Biochemist: The target is a DUF1905 domain-containing protein from Propionibacteriaceae: MSIHLSAVIAPFGPAGCIELTEDQAASLSTAKQPPVVVTIGGRTARLRISRMSGSPCVFLSKASRAALGVEIGDEVEATVVLDEEERVIIPPRPIQERLDADPALRAAWEKLSYSHQREWAMAVDDAKKDETKQRRVDQMARKLLGSVSG

The starting design is a 92-residue minibinder: MKEKLKKRVLELFEELFDRFGEKNPEIIIKYYIENKKKVDNVDEGSEEEAEKIEKEIFEKIKKEMGKDNELLKEQLEDFGEEFFEKRKKLRQ

A model of the two together, with the target as the first chain:
Amino acid sequence: MSIHLSAVIAPFGPAGCIELTEDQAASLSTAKQPPVVVTIGGRTARLRISRMSGSPCVFLSKASRAALGVEIGDEVEATVVLDEEERVIIPPRPIQERLDADPALRAAWEKLSYSHQREWAMAVDDAKKDETKQRRVDQMARKLLGSVSG
Amino acid sequence: MKEKLKKRVLELFEELFDRFGEKNPEIIIKYYIENKKKVDNVDEGSEEEAEKIEKEIFEKIKKEMGKDNELLKEQLEDFGEEFFEKRKKLRQ
Repeated sequence: MSIHLSAVIAPFGPAGCIELTEDQAASLSTAKQPPVVVTIGGRTARLRISRMSGSPCVFLSKASRAALGVEIGDEVEATVVLDEEERVIIPPRPIQERLDADPALRAAWEKLSYSHQREWAMAVDDAKKDETKQRRVDQMARKLLGSVSG
Repeated sequence: MKEKLKKRVLELFEELFDRFGEKNPEIIIKYYIENKKKVDNVDEGSEEEAEKIEKEIFEKIKKEMGKDNELLKEQLEDFGEEFFEKRKKLRQ
């Protein structure tokens, strides 16, 4: 099931927003904040529908707007589909290297939800310095091994 | 070149949303809405008052977003150290 719509990307505080009708959102899912894949001009982003304003909308961070190649104020043609597949996290290299070296850590990583795996992956990828990346991998290792064994 | 204090305070929300908004967009937006009047009027005050407003808002967001989520709380603490260190460099 997919939705095709024309929308102007509206400002909403620190974010952009694409509004949907209730019928459009319901056609995708009855969930309150379903994950979706948004496509604009051949570019895609994995986002969520939110109802903070009382109606369904997709909030777009600065990074999401850059990934989609859009700006606030743009009129766009968007395709929105439910993201039904379990998302696969490919660990960033610093994490992958640590998992390969430590079977207990790999086991703990595999028990994490997609959401938690993504949080760690993003925390490491967002770090600009290799030193910070290693510190965040160390933090992950301490928490996963301490939390599991504790 | 010249930067209004409002733009600087809004940067806090933009960077928080960019880093953490996918998981908790509604908490960040909630605190923007609740503090909109302060943010809109921050140019009437001093740079010190603007920084105080930023820190107060950030502490509230961190407390609410980090409730019952130790990983997110630690990420938010790291974010705050990095963000406010950048503020210190920009003032110099």

Where do they meet?

Structural biologist: The binder's first helix lies against target F12, G13, P14, M52 and F59, and reaches a target helix carrying R118, E119 and D126. The binder's third helix meets that same helix at W120 and A123. All structures and outcomes here are computed, with nothing measured in a lab.

Biochemist: Call the best design so far the parent. What comes of swapping R to I at position 19, in the first helix?

Structural biologist: Predicted binding is unchanged, so the parent stays. Binder R19 forms a salt bridge with target D126, which isoleucine only grazes. A new hydrogen bond from binder E26 to the target's R51 backbone may offset the loss.

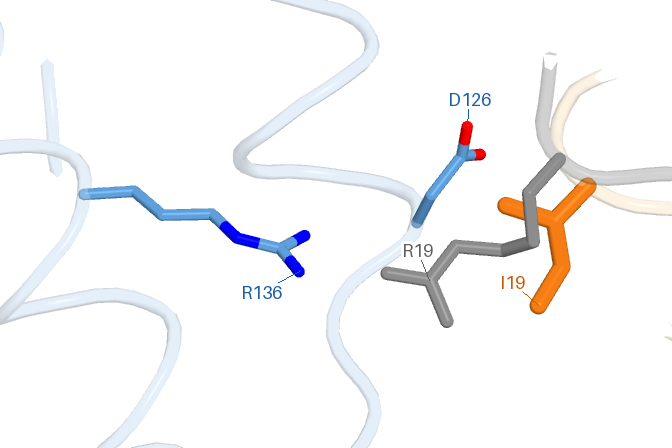
R to I at position 19, with the old side chain gray, the new one orange, and target D126 and R136 blue. In every panel, a dashed line is a polar contact in that particular model; the description keeps to bonds found in a majority of the models.

Biochemist: And R to K at position 19?

Structural biologist: That is predicted to be tolerated, but isn't adopted. Lysine rests against target D126 without the salt bridge, suggesting the bridge is dispensable in this parent.

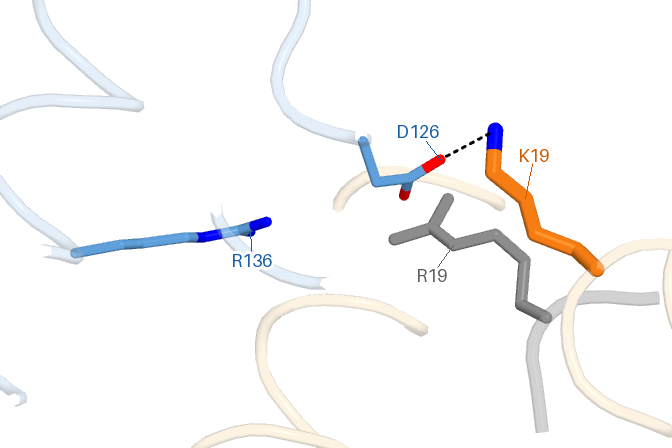
R to K at position 19, with target D126 and R136.

Biochemist: What about F to L at position 17, in the same helix?

Structural biologist: The modelled interface improves, making this the parent. Phenylalanine touches target P14, A15, F59 and S61, while leucine keeps only P14. However, binder D18 gains a hydrogen bond to the target's K62 backbone, and binder E22 reaches target R46 and R48. The smaller side chain may let the helix settle differently.

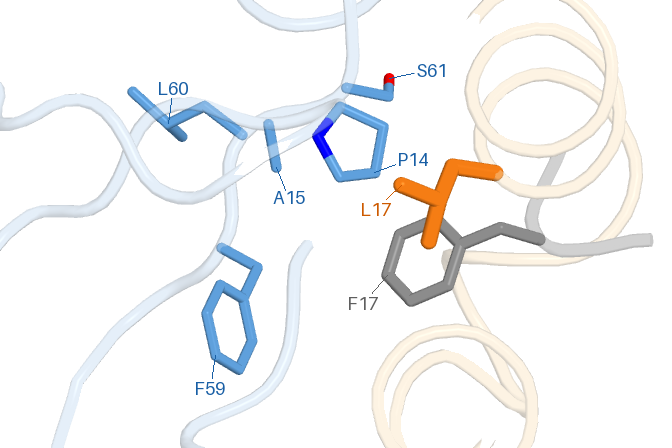
F to L at position 17, with target P14, A15, F59, L60 and S61.

Biochemist: The next step combines I to L at position 29, I to F at position 33 and Q to N at position 75.

Structural biologist: It is superior by the score, and all three carry forward. In the first helix, L29 adds target P14 to its contacts with F12, M52 and F59, while F33 keeps target F12 and trades M52 for G13. In the third, N75 still touches target A123, and its shorter amide hydrogen-bonds to both backbone and side chain of target E119. No single swap can take the credit.

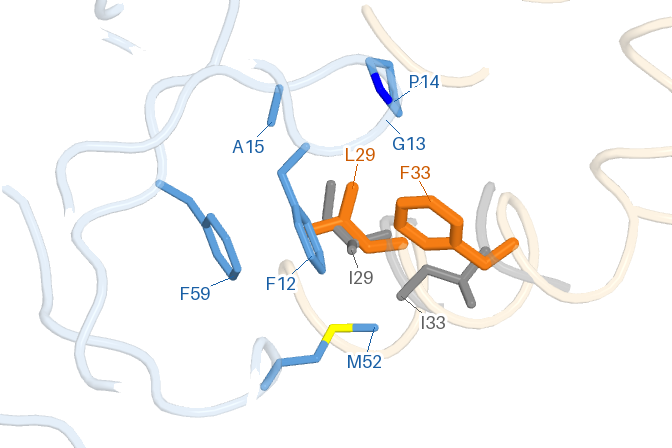
I to L at position 29 and I to F at position 33, with target F12, G13, P14, M52 and F59.

Biochemist: What does L to F at position 17 do now?

Structural biologist: Predicted binding is reduced, so L17 stays. The ring leaves target P14 for A15, F59 and S61, the binder shifts, and its E14 loses a salt bridge with target K62. Both directions of this swap suggest that a bulky ring here hinders seating.

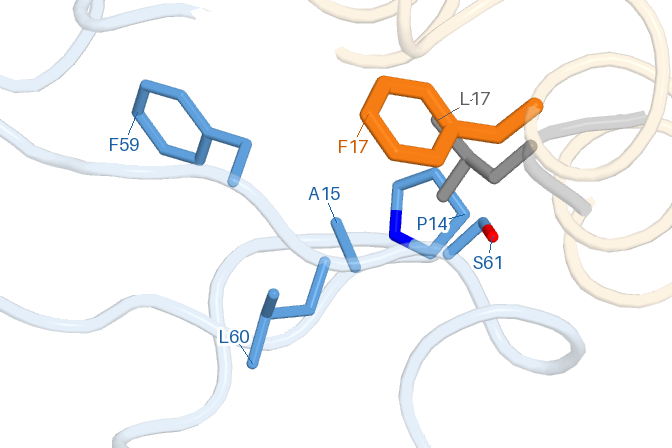
L to F at position 17, with target P14, A15, F59, L60 and S61.

Biochemist: And F to N at position 33?

Structural biologist: The modelled interface deteriorates sharply, and the parent keeps F33. Its ring covers target F12 and G13, whereas asparagine finds no lasting contact. A small polar amide probably suits this hydrophobic patch poorly.

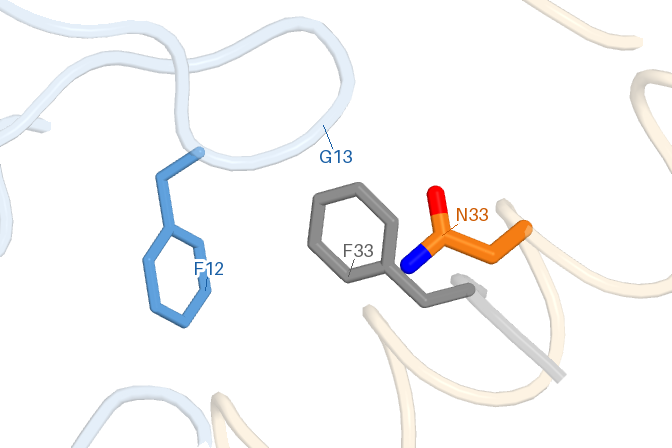
F to N at position 33, with target F12 and G13.

Biochemist: How does L to M at position 71, in the third helix, fare?

Structural biologist: It is about level by the score, so L71 remains. Both side chains lie against target E119 and W120. Methionine also reaches target A123, to no evident benefit.

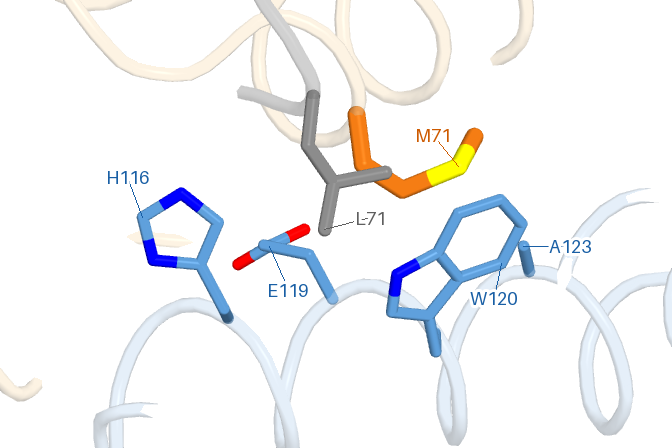
L to M at position 71, with target H116, E119, W120 and A123.

Biochemist: What about Y to I at position 32, E to D at position 74 and N to K at position 75?

Structural biologist: That step is predicted to be severely damaging and is discarded. In the parent, Y32 covers target G13 and P14, E74 engages target Q139 and K143, and N75 hydrogen-bonds to target E119. The variant can't be placed reliably on the target, so its contacts are unknown and the blame can't be divided.

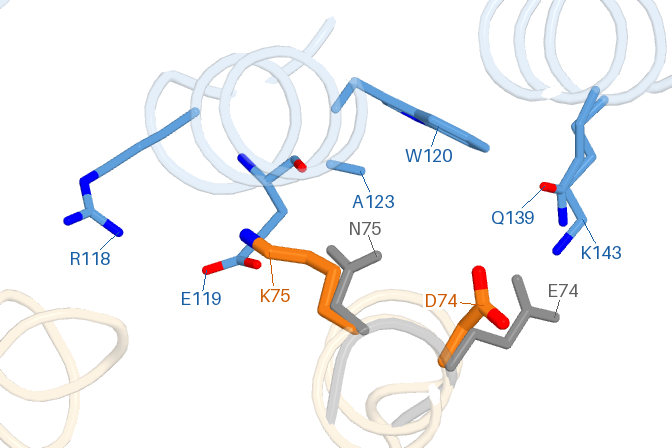
E to D at position 74 and N to K at position 75, laid onto the parent's pose, with target E119, W120, A123, Q139 and K143.

Biochemist: Back in the first helix, what follows from K to E at position 23?

Structural biologist: This design is predicted to bind more tightly and becomes the parent. Glutamate keeps lysine's hydrogen bond to target S115, adding contact with Y114 and a salt bridge with R48. A negative charge plausibly fits better near the target's arginines.

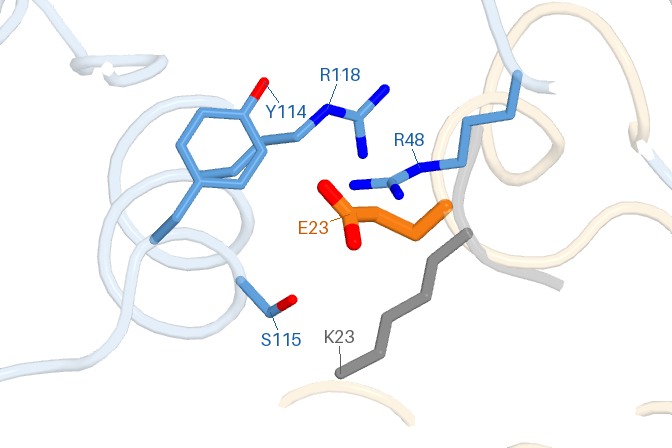
K to E at position 23, with target R48, Y114, S115 and R118.

Biochemist: Then E to Y at position 14, L to V at position 71 and E to N at position 74?

Structural biologist: Predicted binding is essentially unchanged, and the parent stands. Binder Y14 replaces the salt bridge to target K62 with packing against K62 and P14. Valine still meets target E119 and W120, while N74 gives up the bonds to target Q139 and K143, merely brushing the latter. Gains and losses may cancel.

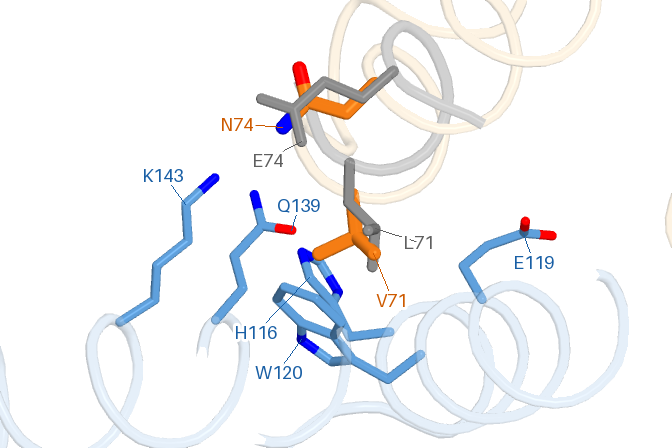
L to V at position 71 and E to N at position 74, with target E119, W120, Q139 and K143.

Biochemist: And E to M at position 74 alone?

Structural biologist: The swap is predicted to be tolerated, though E74 stays. Methionine leans on target R136 instead of bonding to Q139 and K143, so those polar links appear replaceable.

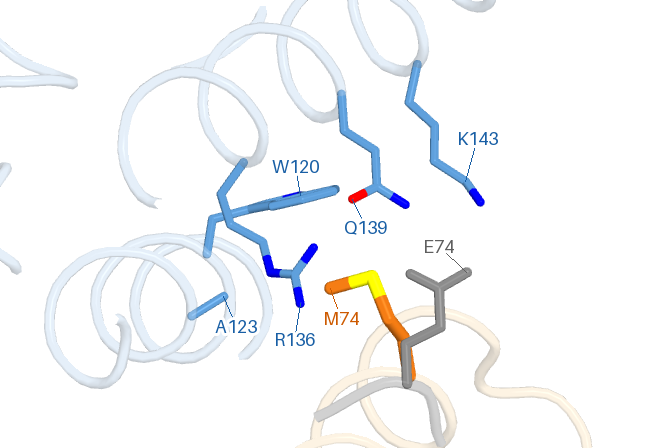
E to M at position 74, with target R136, Q139 and K143.

Biochemist: What of L to K at position 72, E to K at position 74 and N to D at position 75?

Structural biologist: The combination is inferior by the score and is dropped. Binder K72 turns packing against target E119 into a salt bridge, but K74 and D75 lose steady contact with the target. Repulsion could contribute, since lysine replaces the partner of target K143 and aspartate a partner of target E119.

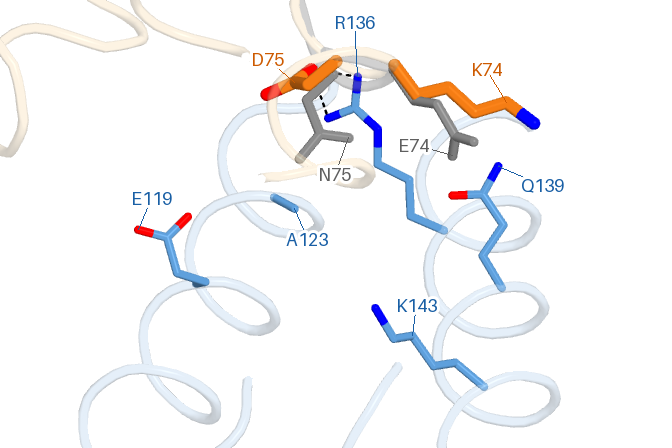
N to D at position 75 and E to K at position 74, with target E119, A123, R136, Q139 and K143.

Biochemist: How about R to K at position 19, P to Q at position 25 and L to I at position 71?

Structural biologist: Predicted binding is improved, giving a new parent. Binder R19 sits near the like charge of target R118. Lysine avoids that, keeps target M122 and the D126 salt bridge, loses the bridge to E119, and hydrogen-bonds to R118 through its own backbone. In the same helix, Q25 rests on target F59, which proline hardly reaches, while I71 retains target E119 and W120. The lysine swap alone is neutral in the starting design, so the source of the gain is uncertain.

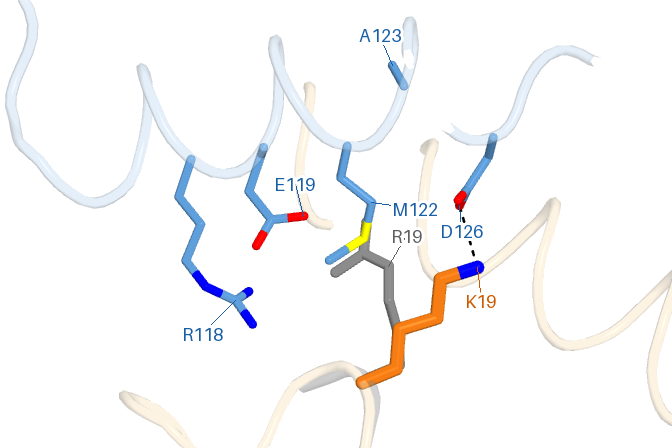
R to K at position 19, with target R118, E119, M122, A123 and D126.

Biochemist: What does E to M at position 74 do in this parent?

Structural biologist: Again predicted binding is unchanged, and glutamate is retained. Methionine now lies against target W120, perhaps compensating for the lost bonds to Q139 and K143.

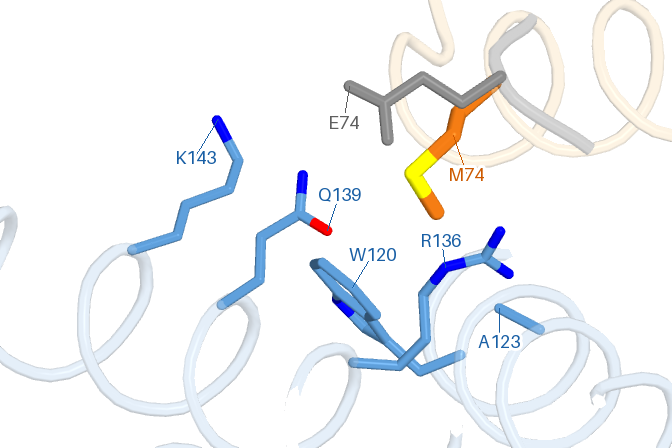
E to M at position 74, with target W120, Q139 and K143.

Biochemist: And E to W at position 14, E to Q at position 26 and N to M at position 75?

Structural biologist: That variant is predicted to bind far more weakly and is set aside. Tryptophan contacts target P14 and K62 but forfeits the K62 salt bridge. Binder Q26 keeps target M52 while losing Q33 and the hydrogen bond to S50. Methionine retains target M122 and A123 without asparagine's hydrogen bonds to E119. The lost polar links may be responsible, but their effects aren't separable.

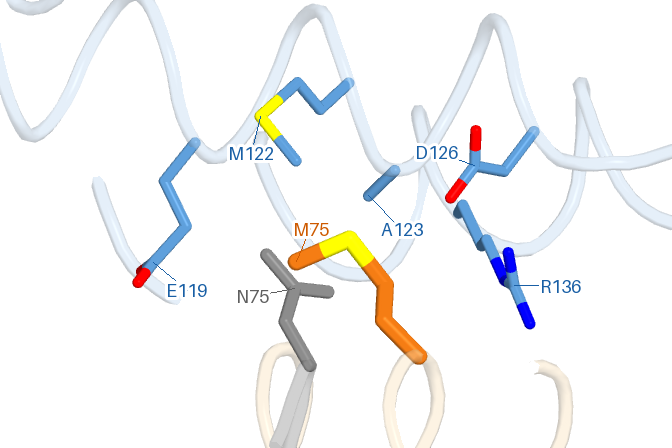
N to M at position 75, with target E119, M122, A123, D126 and R136.

Biochemist: What about F to I at position 33?

Structural biologist: The modelled interface holds about steady, and F33 stays. Isoleucine keeps target F12 and exchanges G13 for M52. Taken with the asparagine result, this suggests that hydrophobic contact matters here more than an aromatic ring.

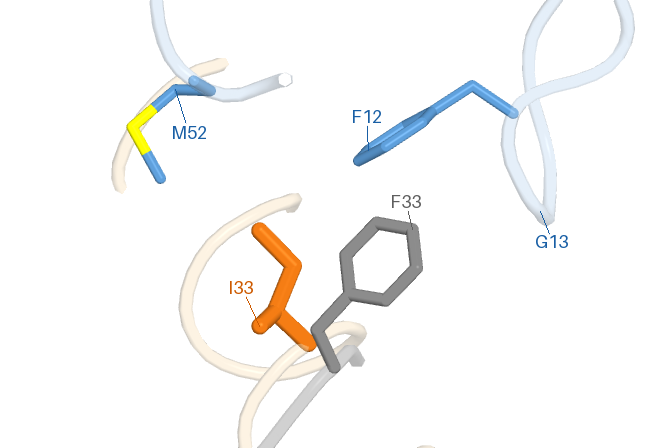
F to I at position 33, with target F12, G13 and M52.

Biochemist: Which design is best overall?

Structural biologist: The current parent, which is far superior to the start by the score and has a confidently predicted interface. It carries L17, K19, E23, Q25, L29, F33, I71 and N75.

Its sequence is: MKEKLKKRVLELFEELLDKFGEENQEIILKYYFENKKKVDNVDEGSEEEAEKIEKEIFEKIKKEMGKDNEILKENLEDFGEEFFEKRKKLRQ

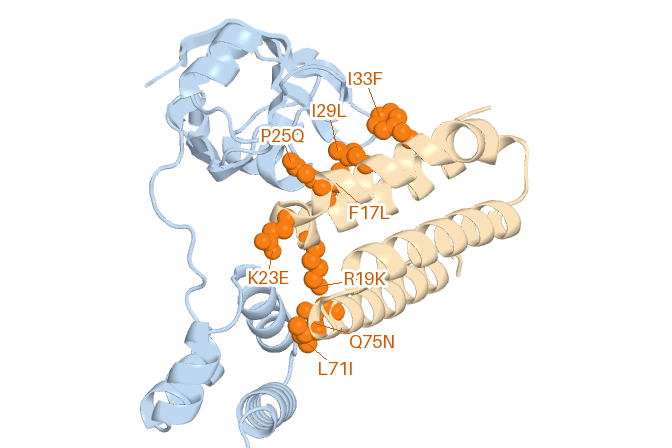
The whole final complex, with the target pale blue, the binder pale orange, and side chains that differ from the start as orange spheres.

Biochemist: So what does this target want from a binder?

Structural biologist: The predictions favor a hydrophobic face over target F12, G13, P14, M52 and F59, supplied by binder F13, L17, L29, Y32 and F33. Single swaps support leucine over phenylalanine at 17, phenylalanine or isoleucine over asparagine at 33, and glutamate over lysine at 23, beside target Y114 and S115.

Less certainly, since the evidence comes from combined swaps, they favor keeping binder Y32, along with E26 and N75 as hydrogen-bond partners for target S50 and E119. Binder positions 19 and 74 are more forgiving, and 71 accepts several nonpolar side chains against target W120. The models argue against a bulky ring at 17, a small polar residue at 33, and combinations that replace the amide at 75 with a charged or nonpolar side chain.